# Designing a minibinder against a Marivivens chalcone isomerase domain-containing protein

The target is a chalcone isomerase domain-containing protein from Marivivens.

Target sequence: MFRIFIALILIAGPAFARERVQIAGLADPVVIGEASLGVIGITAYDARLYTPNGAPFDWASPMALELDYKRGFSAQDLLRGTETEIRRIEGDTNDIPTVISLLSTCFYAVEDGDSYIAVGNSSDQIDLWRNGTQTCTVTYPDIRKRFLSIWLSDDSRFTSLSRKLRGL

Starting binder: DELEMKILFKFIKLIELGLDEKDIDLTSKVVEKIMKEKDEKIAKEYADKLIKELFKKVPEKHYEEVEELIREIAKLAKKL

Computed backbone of the complex, before any changes:
């Protein structure tokens, strides 16, 4: 009796559920690129870019970026890293403090096994999801590109990761 | 995990000092060679050569910190 129950759980296990990601506001999400960020075999996170029906990367189109964390970072670490990279990519644009203030509501600490998904269904809005729970909606001009350029632009600090994510 | 986090944050510090992705890739490759090298004198030579190359990428005011970070990364990585 107990052995049969264990075998049924293993056969019907979550492996079949792991290939489907429900992303609010993104129709028919398909992975178009993936990469890992790490050094000397130490992975900080695995990343995936989704588009509707697997359409090629395009800044004008809906997308979602998923980060599966393998190491712990505080909310302050995530926000500080975000500000640093936006400033590096853009220079000191006058409204960066406003952008960072809006994004600050999105970040909570992560540990190994935690995920973040940033959903950009329009140019001026992003929604962040932590472990399947929405943490924010940010509505601000061009926020999808300004935030996601950290990973998805040619000016990304991680150009190899950026190209892999974009399917290049 | 604690050891791996120490190493990861030291690489982050190298990035903050101005090293780009190619510099971090080079550093990673050399540290991996150091990790596999049983002869400590040869491992030190790998580290010394790497440090000299990285000095070309940062302001002189950062030389001491870059060298310290590389030697600490190498020491910690051999414990992995």
């Amino acid at each position: 009796m107990f052995r049969i129950f264990i075998a049924l759980i293993l056969i019907a296990g979550p492996a079949f559920a792991r290939e489907r990601v429900q992303i609010a506001g993104l129709a028919d999400p398909v992975v178009i690129g993936e990469a890992s960020l790490g050094v000397i075999g130490i992975t900080a996170y695995d990343a995936r870019l989704y588009t509707p029906n697997g359409a090629p990367f395009d800044w004008a189109s809906p997308m979602a970026l998923e980060l599966d964390y393998k190491r712990g970072f505080s909310a302050q670490d995530l926000l500080r890293g975000t500000e640093t990279e936006i400033r590096r990519i853009e220079g000191d644009t006058n409204d960066i403090p406003t952008v960072i203030s809006l994004l600050s509501t999105c970040f909570y600490a992560v540990e190994d096994g935690d995920s973040y998904i940033a959903v950009g269904n329009s140019s001026d809005q992003i929604d962040l999801w932590r472990n399947g729970t929405q943490t924010c909606t940010v509505t601000y001009p061009d926020i999808r590109k300004r935030f996601l350029s950290i990973w998805l632009s040619d000016d990304s600090r991680f150009t190899s990761l950026s190209r892999k994510l974009r399917g290049l | 995990d604690e050891l791996e986090m120490k190493i990861l944050f030291k690489f982050i510090k190298l990035i903050e000092l101005g090293l780009d992705e190619k510099d971090i890739d080079l550093t990673s490759k050399v540290v991996e060679k150091i990790m596999k090298e049983k002869d400590e004198k040869i491992a030190k030579e790998y580290a010394d050569k790497l440090i000299k190359e990285l000095f070309k990428k940062v302001p002189e005011k950062h030389y001491e910190e870059v060298e310290e970070l590389i030697r600490e990364i190498a020491k910690l990585a051999k414990k992995l």

All structures and binding outcomes here are computed predictions, not laboratory measurements.

## Round 1

True or false: E4F raises the binder's predicted affinity? True, and it carries forward. In the binder's first helix, E4 touches target I42 and forms a salt bridge with R71. F4 nestles among V39, I42, A44 and R71, and the pose shifts, with binder D1 taking over the salt bridge. This largely hydrophobic patch seems to suit the ring.

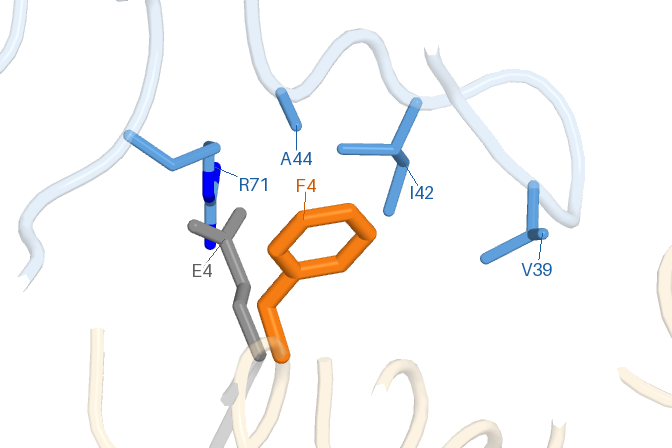
E4F near target V39, I42, A44 and R71, with the old binder overlaid on the new pose (old side chain gray, new orange, target blue). The close-ups each come from a single predicted structure, whose polar contacts are dashed; the text follows the consensus of the predictions, so the two can differ.

## Round 2

How is F4I expected to compare with the best design so far? Binding is likely much weaker, so F4 stays. Isoleucine reaches target R71 and F73 but gives up V39, I42 and A44. A short, branched side chain apparently cannot replace the flat ring.

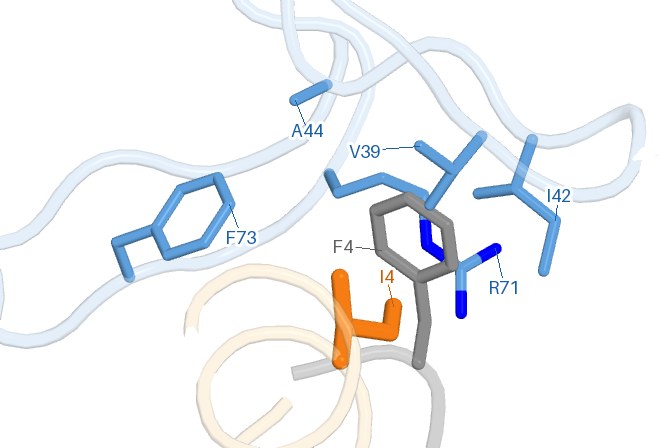
F4I beside target V39, I42, A44, R71 and F73.

## Round 3

Would F4D/E16D/S28A/E32K change predicted binding? Yes, it weakens, and the set is dropped. Binder D4 pairs with target R71 but loses V39 and A44. D16 loses the salt bridge to target R157, A28 loses the hydrogen bond to I40's backbone, and K32 keeps I40 but not G41. Any of these could contribute.

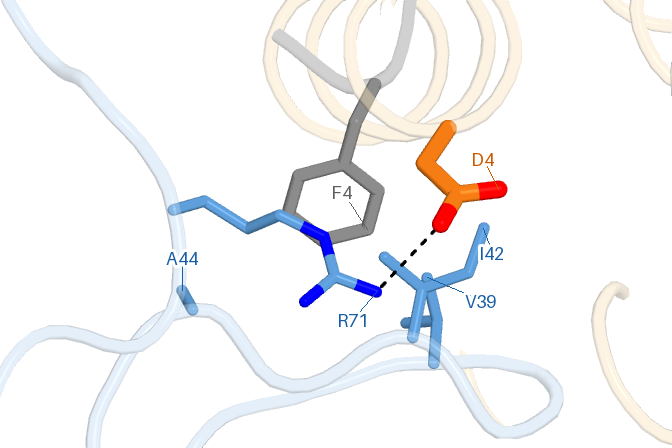
F4D with target V39, I42, A44 and R71.

## Round 4

M5V/E32K/E68K/L80M: keep or toss, going by the predictions? Keep; modelled binding improves, and all four carry forward. Binder V5 retains target F73 but releases D77, while binder F9 gains D77 and R80. K32 touches target I40 and G41 as before, and position 68 still has no lasting contact. Terminal M80 settles against target I42, which leucine only grazes. No single mutation can be credited.

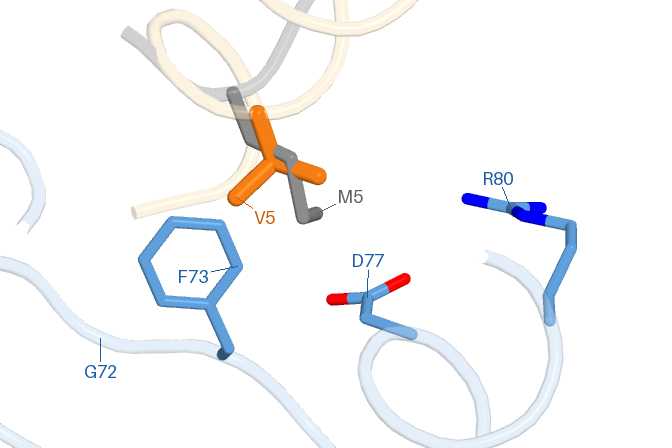
M5V near target G72, F73, D77 and R80.

## Round 5

Which is predicted to bind more strongly, I12V or the best design so far? Neither; they look equivalent, and I12 stays. Valine preserves this first-helix position's contact with target R157 and adds a hydrogen bond through its own backbone, while binder I15 gains target F158. These additions bring no evident benefit.

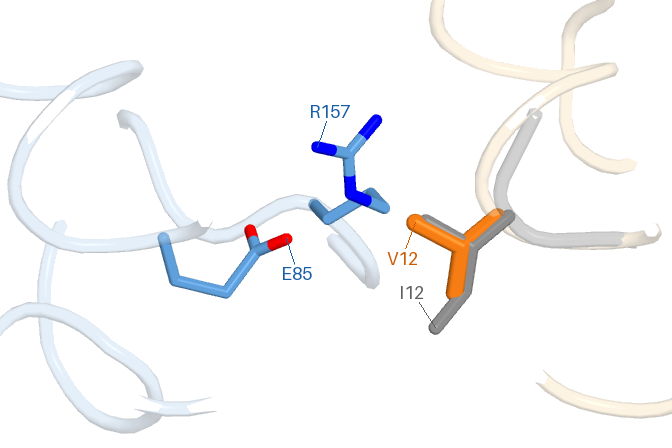
I12V beside target E85 and R157.

## Round 6

True or false: E21V boosts computed affinity? False; it falls, and E21 stays. From the second helix, glutamate touches target S160 and hydrogen-bonds to its backbone. Valine cannot make that side-chain bond and holds no steady contact, which plausibly explains the decline. Binder K32, M35 and M80 also lose contacts.

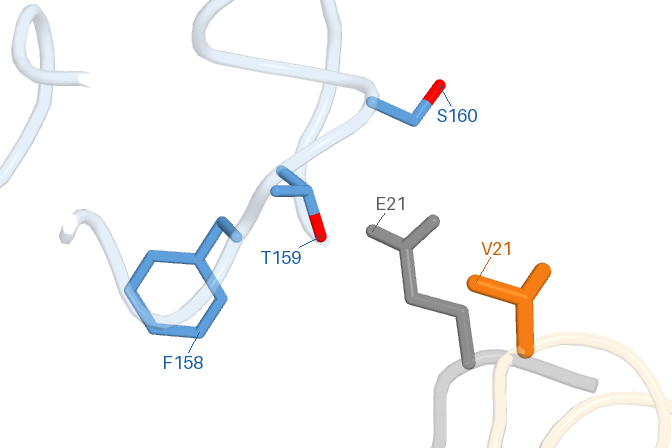
E21V near target F158, T159 and S160.

## Round 7

What is the expected effect of I7M? Binding is likely impaired, so I7 stays. Both side chains lie against target I40 from the first helix. Binder M80 moves from target I42 to I40, and binder K32 loses G41. These small changes do not clearly explain the result.

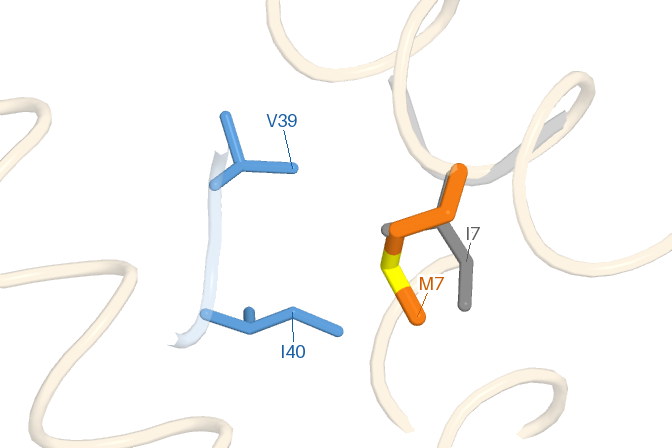
I7M beside target V39 and I40.

## Round 8

Would V5Q/I15L/E16D/S28A bind any differently in the model? Yes, more weakly, so none is kept. Binder Q5 retains target F73 and adds a hydrogen bond to G72's backbone. L15 still touches target R157, and D16 preserves the salt bridge there. A28 contacts target I40 but lacks serine's hydrogen bond, one possible cost alongside contacts lost by binder F9, K32 and M35.

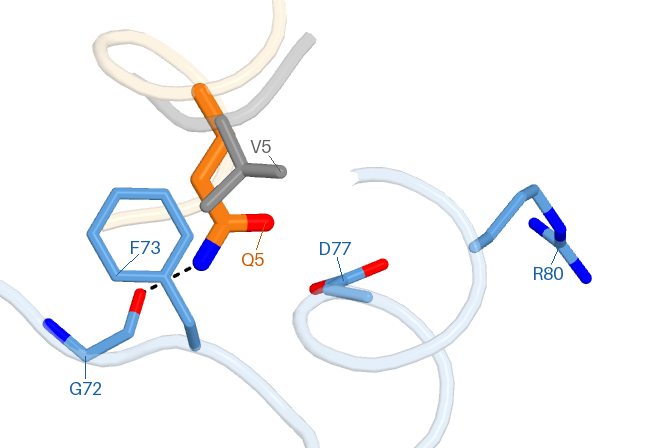
V5Q with target G72, F73, D77 and R80.

## Round 9

Is I12W one to keep or toss for predicted binding? Either; it is about level, and I12 remains. Tryptophan extends beyond target R157 to G81, E85 and F158 and adds a backbone hydrogen bond to R157, while binder M35 loses target I40. The position seems to tolerate bulk without rewarding it.

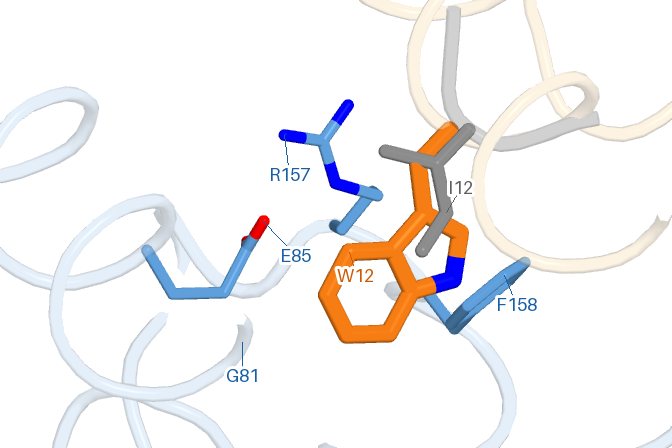
I12W among target G81, E85, R157 and F158.

## Round 10

Which has the stronger modelled binding, D1Y or the best design so far? The best design so far, which stands. At the binder's N-terminus, D1 forms a salt bridge with target R71 and a backbone-to-backbone hydrogen bond with G72. Tyrosine instead touches and hydrogen-bonds to target D77, apparently a poor exchange for the charge pair.

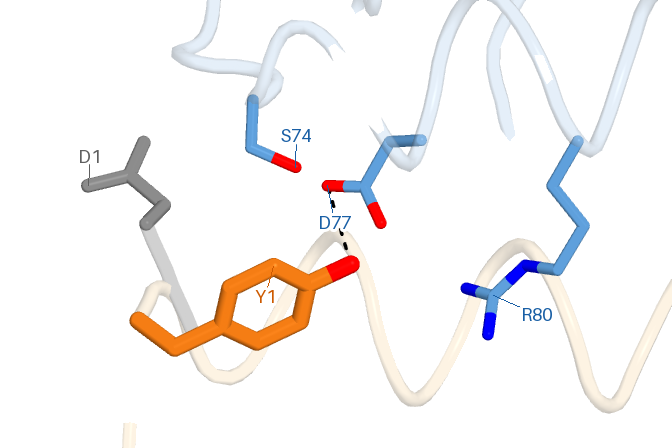
D1Y near target S74, D77 and R80, with the old binder overlaid on the new pose.

## Round 11

True or false: F4M increases predicted affinity? False; it drops sharply, and F4 stays. Phenylalanine contacts target V39, I42, A44 and R71, whereas the methionine variant cannot be placed reliably, leaving its contacts unknown. Hydrophobicity alone seems insufficient here.

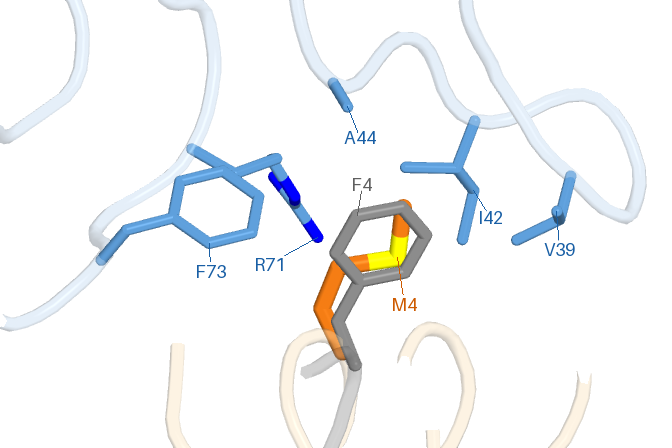
F4M with target V39, I42, A44, R71 and F73.

## Round 12

What binding outcome is expected for I15M? A likely improvement, making this the best design so far. In the first helix, isoleucine touches only target R157, while methionine also reaches F158. Binder E21 gains F158 and a hydrogen bond to T159, and F4 gains target F73. The longer, flexible side chain may help seat the binder against the R157–F158 loop.

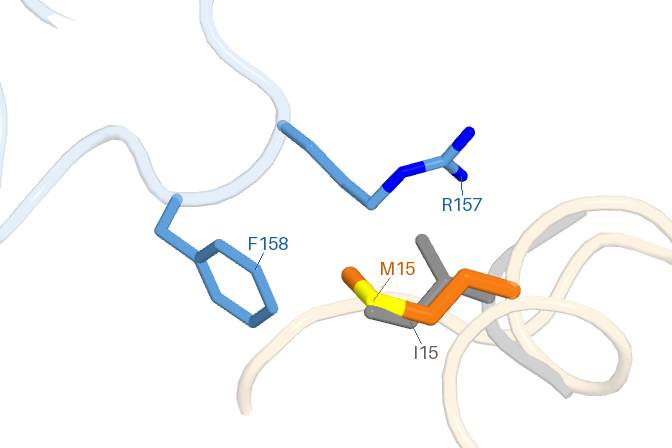
I15M beside target R157 and F158.

## Round 13

Would F4I/F11A/E21R/K32A alter computed binding? Yes, it becomes far weaker, and the set is discarded. No trustworthy pose emerges. The mutations remove the binder's F4 ring, the F11 ring against target V39 and I40, the glutamate bonded to T159 and S160, and the lysine against I40 and G41. F4I is very damaging alone in round 2, but each mutation's share here is unknown.

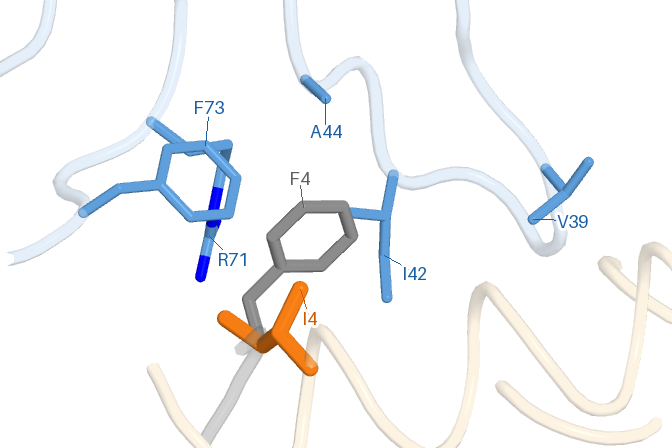
F4I near target V39, I42, A44, R71 and F73.

## Round 14

Do the predictions say to keep or toss F4Y/V5F/F9Y/F11S? Toss; modelled binding worsens greatly. Binder Y4 hydrogen-bonds to the backbones of target V39, I42 and A44 but loses F73. F5 retains target F73 and D77, Y9 leaves R80 and G81, and S11 loses I40 and only brushes V39. Lost packing may outweigh the new bonds, though no mutation is isolated.

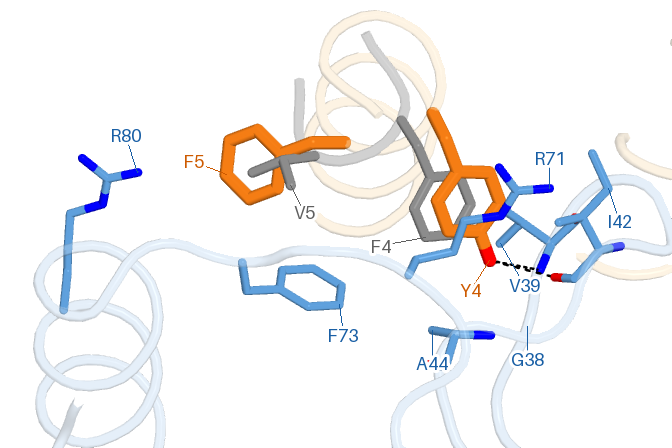
F4Y and V5F with target G38, V39, I42, A44, R71, F73 and R80.

## Round 15

How does D1E/F4L/E16D/E21R rank in predicted binding? Below the best design so far, which is retained. The pose shifts, and binder E1 and R21 hold no stable contacts, forfeiting the bonds to target R71, G72, T159 and S160. L4 gains target I40 but loses A44 and F73, while D16 keeps the R157 salt bridge. The missing polar bonds and ring are all plausible causes.

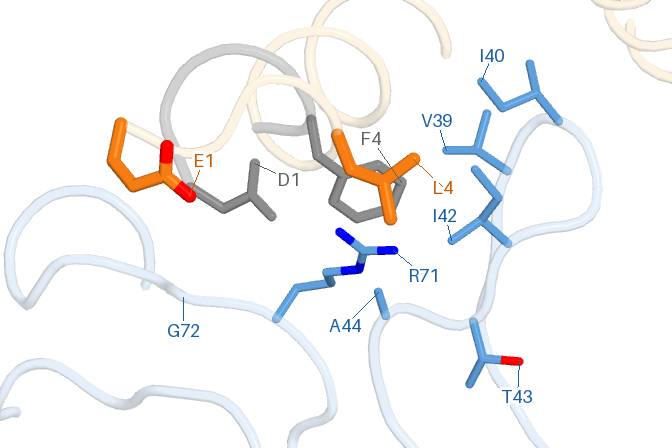
F4L and D1E near target V39, I40, I42, T43, A44, R71 and G72.

## Round 16

True or false: F4W strengthens modelled binding? False; it weakens greatly, and F4 stays. Tryptophan keeps all of phenylalanine's partners and adds target I40, yet binder D1 loses its bond to G72, V5 loses D77 and F9 loses R80. The larger ring may push the helix out of place.

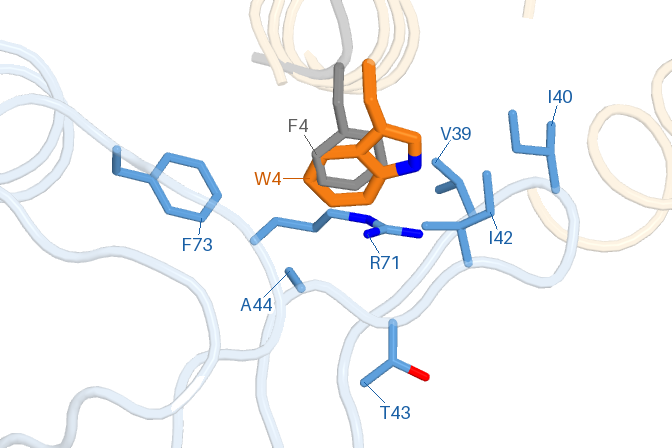
F4W among target V39, I40, I42, T43, A44, R71 and F73.

## The best design

The round 12 design is best overall, carrying E4F/M5V/I15M/E32K/E68K/L80M. It has a confidently modelled interface and is predicted to bind far more strongly than the start.

Final binder: DELFVKILFKFIKLMELGLDEKDIDLTSKVVKKIMKEKDEKIAKEYADKLIKELFKKVPEKHYEEVEKLIREIAKLAKKM

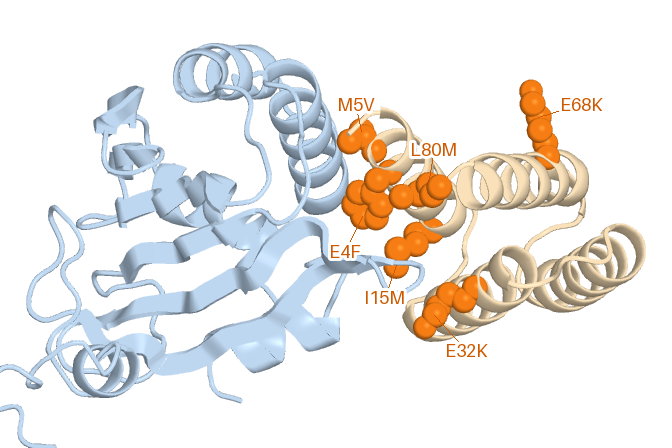
The whole final complex, target pale blue and binder pale orange, with side chains that differ from the start as orange spheres.

## What this target wants from a binder

The predictions favor phenylalanine at binder position 4, against target V39, I42, A44, R71 and F73. Shape appears decisive, since isoleucine, methionine and tryptophan each do far worse. Nearby, target I40 gathers binder I7, F11, S28, V31, K32 and M35 into a mostly hydrophobic cluster. Isoleucine is preferred to methionine at 7, while the value of F11 and S28 is never tested alone.

Beside target R157 and F158, the predictions favor methionine at binder position 15, whereas position 12 accepts valine, isoleucine or tryptophan. They also favor acidic residues at binder position 1, pairing with target R71, and at 21, hydrogen-bonding to T159 and S160. Binder E16 pairs with target R157, though its contribution is not isolated.

Avoid replacing F4, trading away the polar bonds of D1 and E21, or assuming that extra contacts mean stronger predicted binding.